# Tuning a minibinder against a Serinicoccus peptidase domain

The starting design is an 89-residue minibinder that rests two helices and a short terminal strand against its target, a peptidase S24/S26A/S26B/S26C domain-containing protein from Serinicoccus. Every structure and binding effect described here is computed, and none is measured.

Target sequence: MPRSRNTQRRLGLARVSGSSMSPTLEAGDTLVVLHGGRPRVGAVVVVRLPADAGGTARPVAVKRLASVRPDGALWVRSDGTGTDSRQLGHLAPGALVAVALLRLPRWRPMRPPRVLRRAAQP

Starting binder: MKFSAKYIKELLKKISDSKEGRKELEKILLELVIKAQKLRAEVARLEEEGKEEEAKKAYEEGLEVAQGVVLVIKRLEKNNGIEDEVNAQ

The two are predicted to dock like this:
């Protein structure tokens, strides 16, 4: 466990657009995010999605971390309806940008919906 | 309530833009985030125990602390305060 990762970690703010994390996140929500953090499965994460078929970079996205392969590849899910690993496949380990720690003004826990909790367990 | 948003605004006026001031801001930020997370857990526990009035008070305190977090982050970013937009599509 590197103690030095604390020197690389930085808090920041992110603004949510879109609805694929509804009802956990709604458009206009502000997130306090931690860059350099290591998320647990079930965490809300900010990730870079792969470029589309035309090579156009996609904006950073907010998703739920559903699982991590032994090689570090990420499986992410929308809490609501939206594009996630079911369409995109696993994301590279380097796709992780940040971990969402707090949602404002509604800072209660960002728990996954019941259906995702079942899917993430097996 | 030591970490009200008003208190944090006043505290921020006293902290310089020096290297030492930036370290102080980062320390305050970490303390605020930890406090917000502890209060969030406390709210959940109090609600589970049926202590609704205590849970409501803890929630209100946590909301003030979370607002303080935003203020400190914005100060650290020095009017780069446009948040990164994240897409939930």
């Amino acid at each position: 466990m590197p103690r030095s990762r604390n020197t690389q970690r930085r808090l920041g703010l992110a603004r949510v657009s879109g609805s694929s994390m509804s009802p956990t996140l709604e458009a206009g929500d502000t997130l306090v995010v931690l860059h350099g953090g290591r998320p647990r499965v079930g965490a809300v994460v900010v990730v870079r999605l792969p470029a589309d078929a035309g090579g156009t970079a996609r904006p950073v996205a907010v998703k739920r971390l559903a699982s991590v392969r032994p090689d570090g590849a990420l499986w992410v899910r929308s809490d609501g309806t939206g594009t996630d690993s079911r369409q995109l496949g696993h994301l590279a380990p380097g796709a992780l940008v940040a971990v969402a720690l707090l949602r404002l003004p509604r800072w209660r826990p960002m728990r996954p919906p019941r259906v995702l909790r079942r899917a993430a367990q097996p | 309530m030591k970490f009200s948003a008003k208190y944090i605004k006043e505290l921020l006026k006293k902290i310089s833009d020096s290297k030492e001031g930036r370290k102080e801001l980062e320390k305050i930020l970490l303390e605020l985030v930890i406090k917000a997370q502890k209060l969030r857990a406390e709210v959940a526990r109090l609600e589970e125990e049926g202590k609704e009035e205590e849970a409501k008070k803890a929630y209100e305190e946590g909301l003030e602390v979370a607002q303080g977090v935003v203020l400190v982050i914005k100060r650290l970013e020095k009017n780069n305060g446009i948040e990164d937009e994240v897409n939930a599509q």

The binder's second helix runs past target Leu101, Leu102 and the loop holding Trp107 and Arg108. Its third helix reaches from that loop to target Leu13 and Val32, and its tail hydrogen bonds along the target's backbone around Arg15. Each variant swaps binder residues in the parent, the best design up to that point.

## 1. Gln37 to Leu, Ala88 to Val

With Gln37 to Leu and Ala88 to Val, the binder is predicted to bind more tightly. Leu37 settles against target Leu101 and Leu102, which glutamine only grazed. Residue 88 leaves the loop around target Ser20 for a hydrophobic site including target Ala14, Val16, Val46 and Val62. Binder Val86 sat there before, so the tail appears to slide along. Either swap could supply the gain, and both enter the parent.

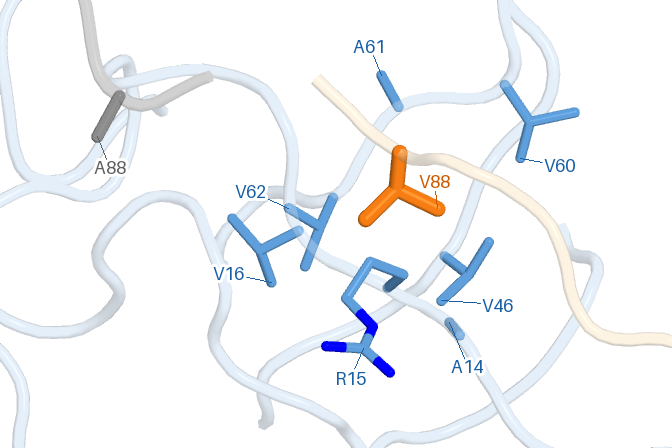
Ala88 to Val near target Val16, Val46 and Val62, with the old side chain gray, the new one orange and target residues blue. Only one of the repeated predictions is pictured each time, with dashes for its possible hydrogen bonds; the text counts only contacts that most of the models share.

## 2. Arg40 to Leu, Ala58 to Gln

Swapping Arg40 to Leu and Ala58 to Gln leaves predicted binding about unchanged. Leucine loses arginine's hydrogen bond to the backbone of target Leu101 but still lies against target Trp107, Arg108 and Pro109, suggesting that this packing matters more. Residue 58 stays peripheral. The parent stands.

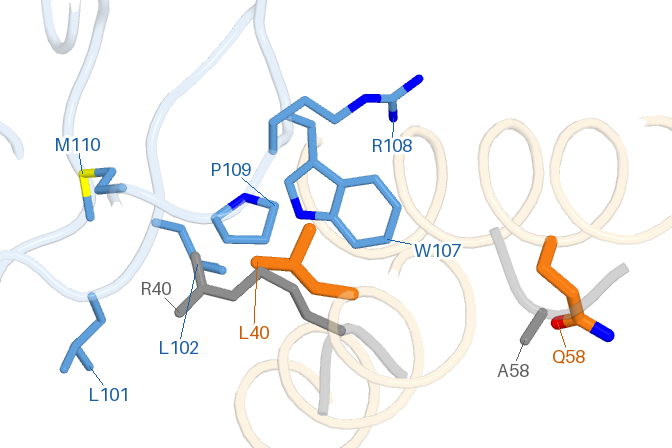
Arg40 to Leu and Ala58 to Gln, with target Leu101, Trp107, Arg108 and Pro109.

## 3. Tyr59 to Phe, Glu85 to Arg

Tyr59 to Phe with Glu85 to Arg has a roughly neutral predicted effect. Phenylalanine keeps the ring against target Trp107 and Arg108, so the hydroxyl seems dispensable. Arg85 replaces a salt bridge to target Arg15 with a nearby like charge, at surprisingly little net cost. Neither swap is kept.

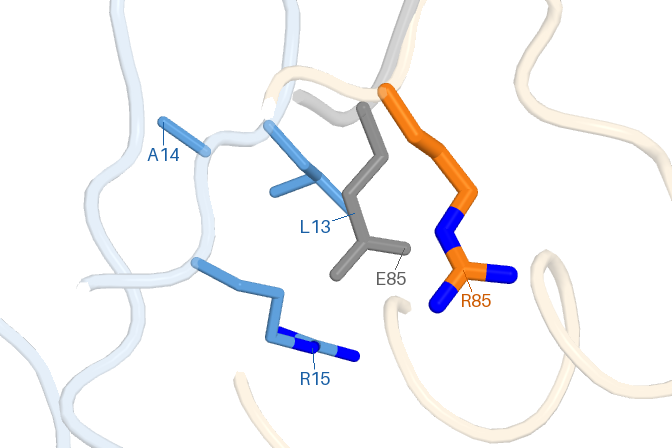
Glu85 to Arg beside target Leu13, Ala14 and Arg15.

## 4. Arg40 to Phe, Glu85 to Asn

Predicted affinity decreases with Arg40 to Phe and Glu85 to Asn. The ring touches target Leu102, giving up both the hydrogen bond and the packing along target Trp107 to Pro109. Asn85 loses the salt bridge, but the previous variant tolerated that, making position 40 the likelier cause. The parent stays.

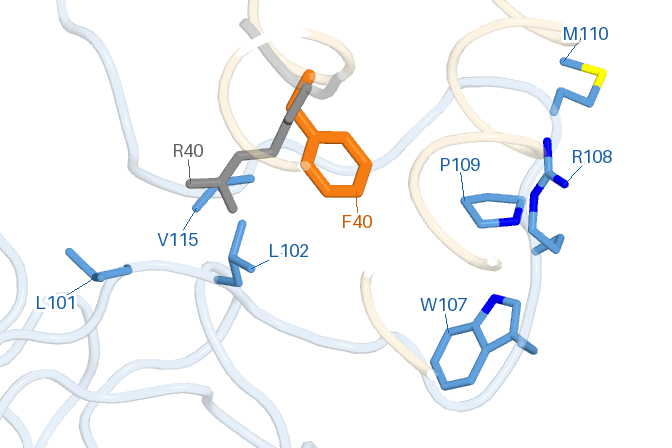
Arg40 to Phe among target Leu102, Trp107, Arg108 and Pro109.

## 5. Leu37 to Gly, Val88 to Tyr

The variant with Leu37 to Gly and Val88 to Tyr is predicted to bind more weakly. Glycine, a poor helix former, has no side chain to offer target Leu101 and Leu102. Tyr88 loses valine's contact with target Ala14 and Val46, and backbone pairing along the tail thins out, as though the ring were too large. Both swaps are dropped.

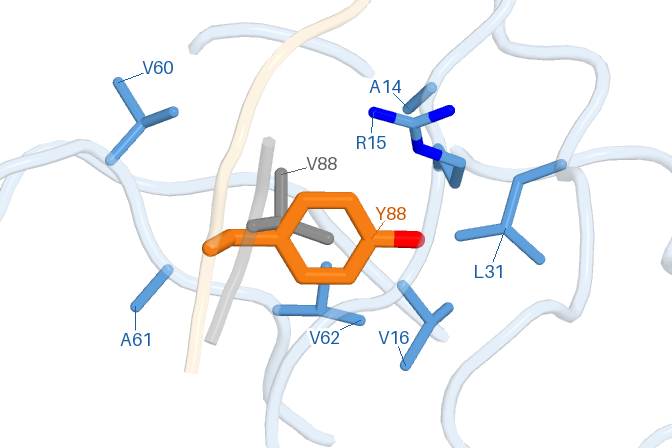
Val88 to Tyr near target Arg15, Val16, Ala61 and Val62.

## 6. Ile73 to Phe

Ile73 to Phe improves predicted binding. In the parent, isoleucine rests only on target Leu13, while phenylalanine also covers target Gly12 and Val32. Glycine's lack of a side chain plausibly leaves room for a flat ring. This lone swap earns the credit and joins the parent.

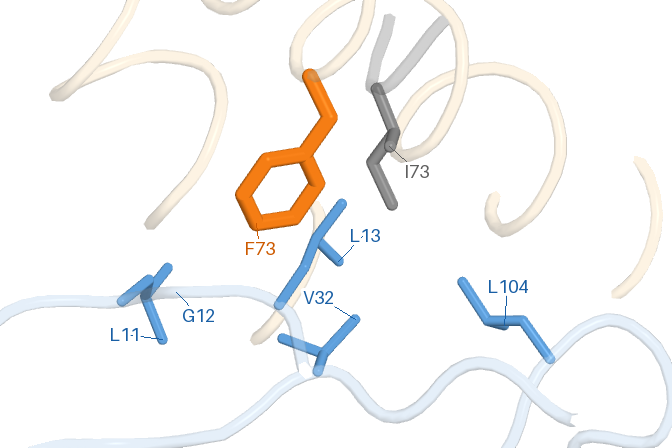
Ile73 to Phe with target Gly12, Leu13 and Val32.

## 7. Ala36 to Arg, Arg40 to Lys

For Ala36 to Arg plus Arg40 to Lys, the predicted effect is strongly negative. The complex cannot be modelled reliably, so the new contacts are unknown. Ala36 faces target Leu102, and pushing a long, charged side chain onto that greasy surface is probably costly, though the lysine may contribute. The parent is retained.

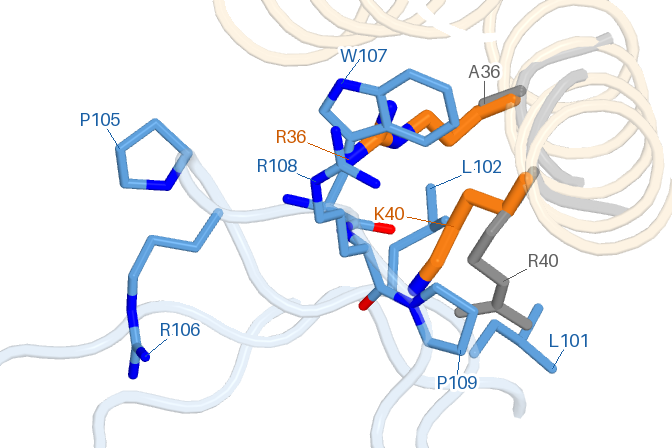
Ala36 to Arg and Arg40 to Lys, laid onto the parent's pose near target Leu102 and Trp107.

## 8. Ala36 to Leu, Val86 to Leu

Ala36 to Leu and Val86 to Leu together increase predicted affinity substantially. Leu36 bridges target Leu102 and Trp107, where alanine reached only the former, and binder Val43 now meets the tryptophan too. Leu86 keeps its backbone hydrogen bonds to target Leu13 and Arg15 and adds contact with target Ala14. Both seem to fill spare hydrophobic space, though their shares cannot be separated. This becomes the parent.

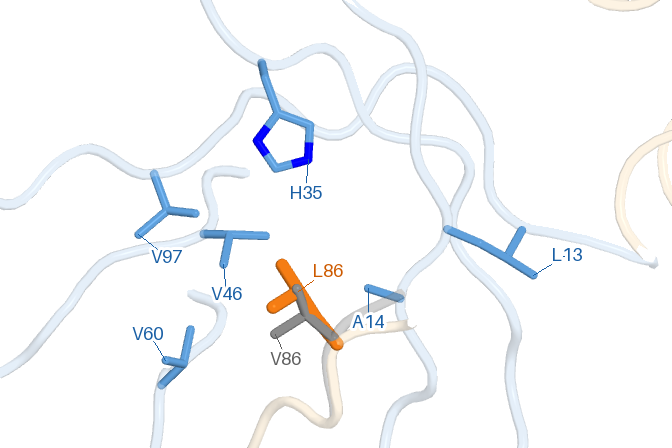
Val86 to Leu near target Leu13, Ala14, Val46 and Val97.

## 9. Arg40 to Val, Tyr59 to Thr

Combining Arg40 to Val with Tyr59 to Thr sharply reduces predicted binding. Val40 still touches target Trp107 and Pro109 but loses target Arg108 and the hydrogen bond. Thr59 hardly reaches the tryptophan, and binder Leu39 loses it. These short side chains probably leave the loop poorly covered, and neither is adopted.

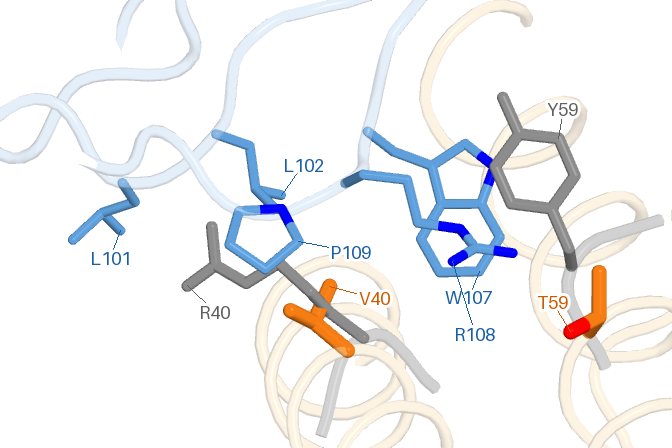
Arg40 to Val and Tyr59 to Thr, with target Trp107, Arg108 and Pro109.

## 10. Leu36 to Lys, Leu86 to Tyr

With Leu36 to Lys and Leu86 to Tyr, the design is predicted to bind much more weakly. No dependable pose emerges. Lysine would put a charge between target Leu102 and Trp107, and tyrosine might crowd the strand at target Ala14, but these are guesses from the parent's structure. Both leucines remain.

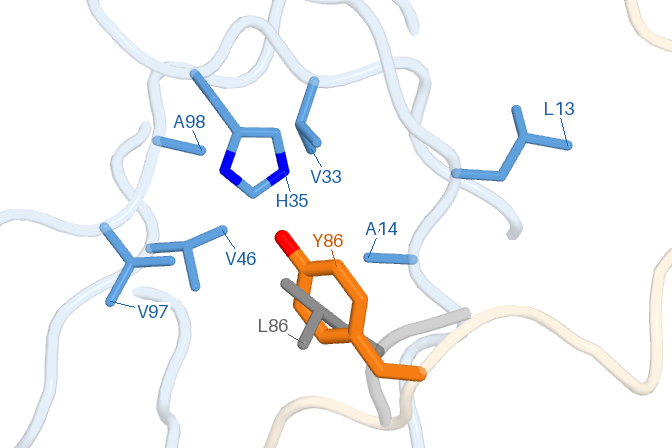
Leu86 to Tyr near target Leu13, Ala14, His35 and Val46.

## 11. Arg40 to Tyr

Arg40 to Tyr brings a steep decrease in predicted affinity. Tyrosine hydrogen bonds to the backbone of target Arg103 instead of Leu101 and abandons target Trp107, Arg108 and Pro109. The salt bridge from binder Glu47 to target Arg108 also goes. As with phenylalanine, a rigid ring seems unable to follow arginine's path along the loop. Arg40 stays.

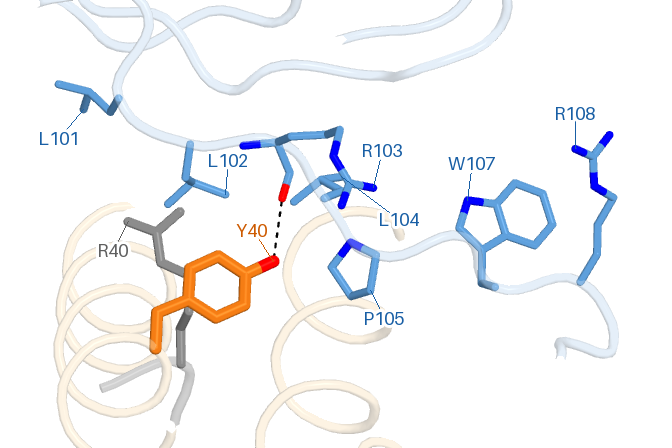
Arg40 to Tyr with target Leu101, Arg103, Trp107 and Arg108.

## 12. Arg40 to Lys, Val43 to Thr

The predicted effect of Arg40 to Lys with Val43 to Thr is heavily negative. Lysine keeps the charge, the hydrogen bond and contact with target Pro109, yet loses target Trp107 and Arg108. The more polar Thr43 also lets go of the tryptophan, as does binder Leu39. Lost packing there is the likely cost, and the parent holds.

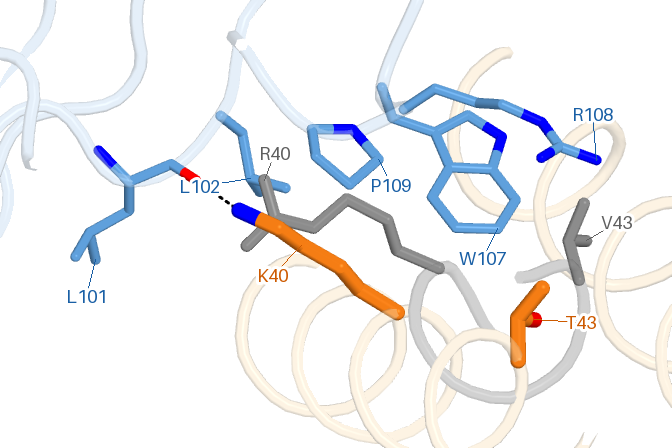
Arg40 to Lys and Val43 to Thr beside target Leu101, Trp107 and Pro109.

## 13. Val69 to Asp

After Val69 to Asp, predicted binding is greatly reduced. Valine sits against target Leu104, whereas aspartate finds no lasting partner. The binder shifts, separating its Leu36 from target Trp107 and its Leu37 from target Leu102. A charge in this nonpolar setting probably unsettles the wider interface. The swap is discarded.

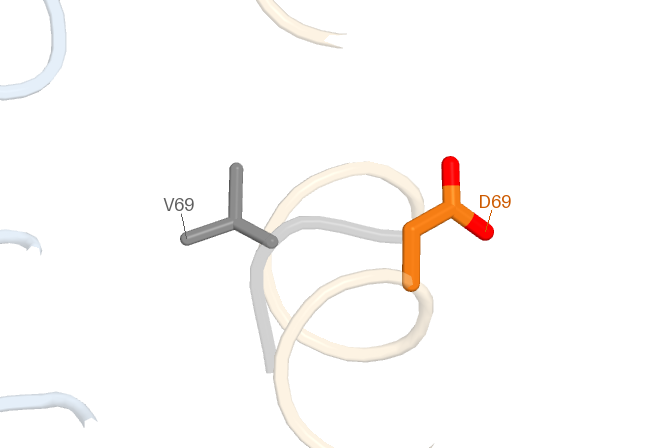
Val69 to Asp, with the parent laid onto the variant's pose and no target residue close enough to draw.

## 14. Val69 to Ile, Asn87 to Gln

The pairing of Val69 to Ile and Asn87 to Gln is predicted to bind more tightly. The longer Gln87 lies against target Arg15, which asparagine only brushed. Ile69 stays hydrophobic but makes just light contact with target Val32, Leu102 and Leu104, so its contacts show no clear advantage over valine. Both swaps carry forward.

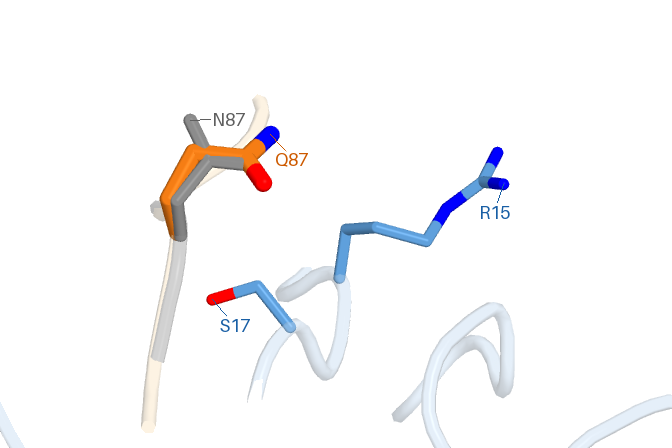
Asn87 to Gln beside target Arg15 and Ser17.

## 15. Ile82 to Tyr

Ile82 to Tyr makes little difference to predicted affinity. Isoleucine has no persistent target contact, while tyrosine leans on target Arg10 and hydrogen bonds to the backbone of target Leu11. Binder Glu85 meanwhile loses its packing against target Arg15, which may offset the gain. The parent keeps Ile82.

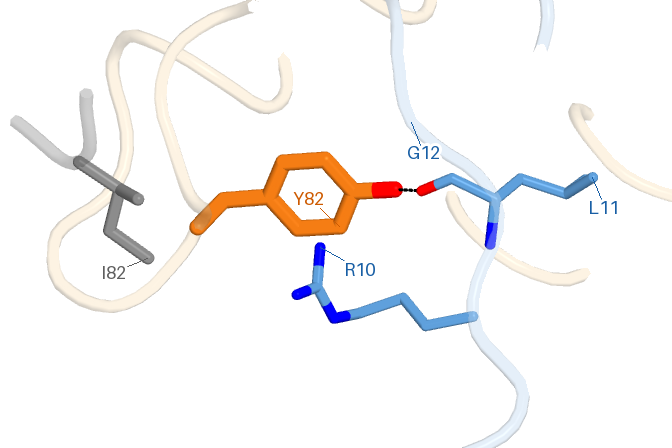
Ile82 to Tyr near target Arg10, Leu11 and Gly12, with the parent laid onto the variant's pose.

## 16. Ala66 to Gly

With Ala66 to Gly, predicted binding is essentially unchanged. Both residues only skim target Leu104, so the methyl group probably adds little. New contacts from binder Tyr59 and Leu63 to target Trp107 bring no net benefit, and Ala66 is retained.

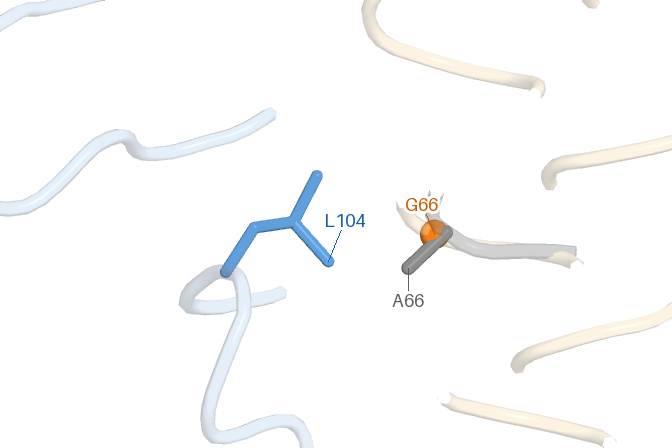
Ala66 to Gly next to target Leu104.

## 17. Glu47 to Arg, Tyr59 to Phe

Glu47 to Arg alongside Tyr59 to Phe lowers predicted affinity drastically. Arg47 puts a positive charge beside target Arg108 where a salt bridge used to be. Phe59 keeps target Trp107 but loses Arg108. Since variant 3 tolerated phenylalanine, the charge reversal is the main suspect. The parent is unchanged.

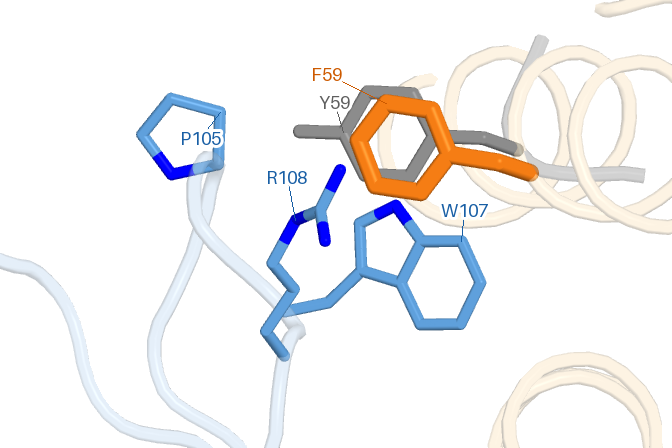
Tyr59 to Phe with target Pro105, Trp107 and Arg108.

## 18. Leu36 to Phe, Tyr59 to Asn

A variant carrying Leu36 to Phe and Tyr59 to Asn is predicted to bind far more weakly. Its placement on the target is too uncertain to read contacts from. Phenylalanine may overfill the space between target Leu102 and Trp107, while asparagine removes the ring beside target Trp107 and Arg108. Neither is kept.

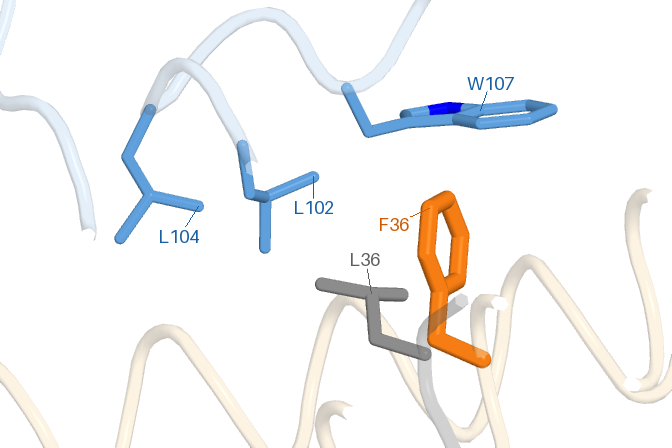
Leu36 to Phe among target Leu102, Leu104 and Trp107.

## What this target wants

The best design is variant 14, with a confidently modelled interface and much tighter predicted binding than the start. It has gained Leu36, Leu37, Ile69, Phe73, Leu86, Gln87 and Val88.

Final binder: MKFSAKYIKELLKKISDSKEGRKELEKILLELVIKLLKLRAEVARLEEEGKEEEAKKAYEEGLEVAQGIVLVFKRLEKNNGIEDELQVQ

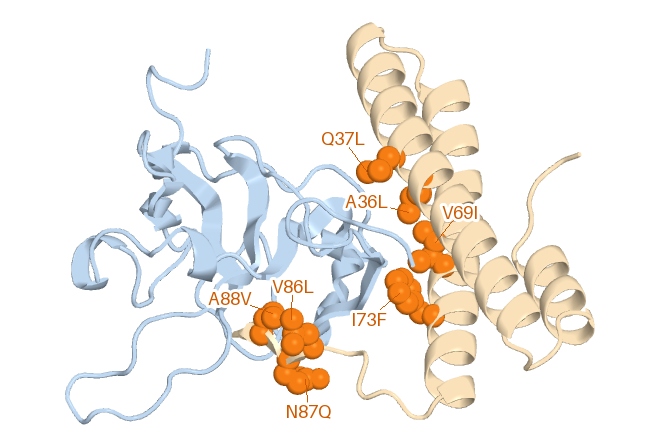
The final complex, with the target pale blue, the binder pale orange and side chains that differ from the start as orange spheres.

The predictions favor close hydrophobic cover of target Leu102 and Trp107, supplied by binder Leu36, Leu37, Leu39 and Val43, with an aromatic ring at 59. Position 40 needs to lie along target Trp107 to Pro109, as arginine does and leucine did in an earlier parent. Glu47 complements target Arg108, whereas the salt bridge from Glu85 appears more expendable.

Elsewhere, the models favor a nonpolar residue at binder position 69, phenylalanine at 73 over target Gly12, and a tail paired with the target's backbone. That tail does best with Leu86 and Val88 filling hydrophobic sites and Gln87 alongside target Arg15.

The clearest things to avoid are tyrosine at binder position 40 and aspartate at 69, each tested alone. Paired swaps also warn, less certainly, against charge or a ring at 36, glycine at 37, lysine, valine or phenylalanine at 40, threonine at 43, positive charge at 47, small polar residues at 59, and tyrosine at 86 or 88.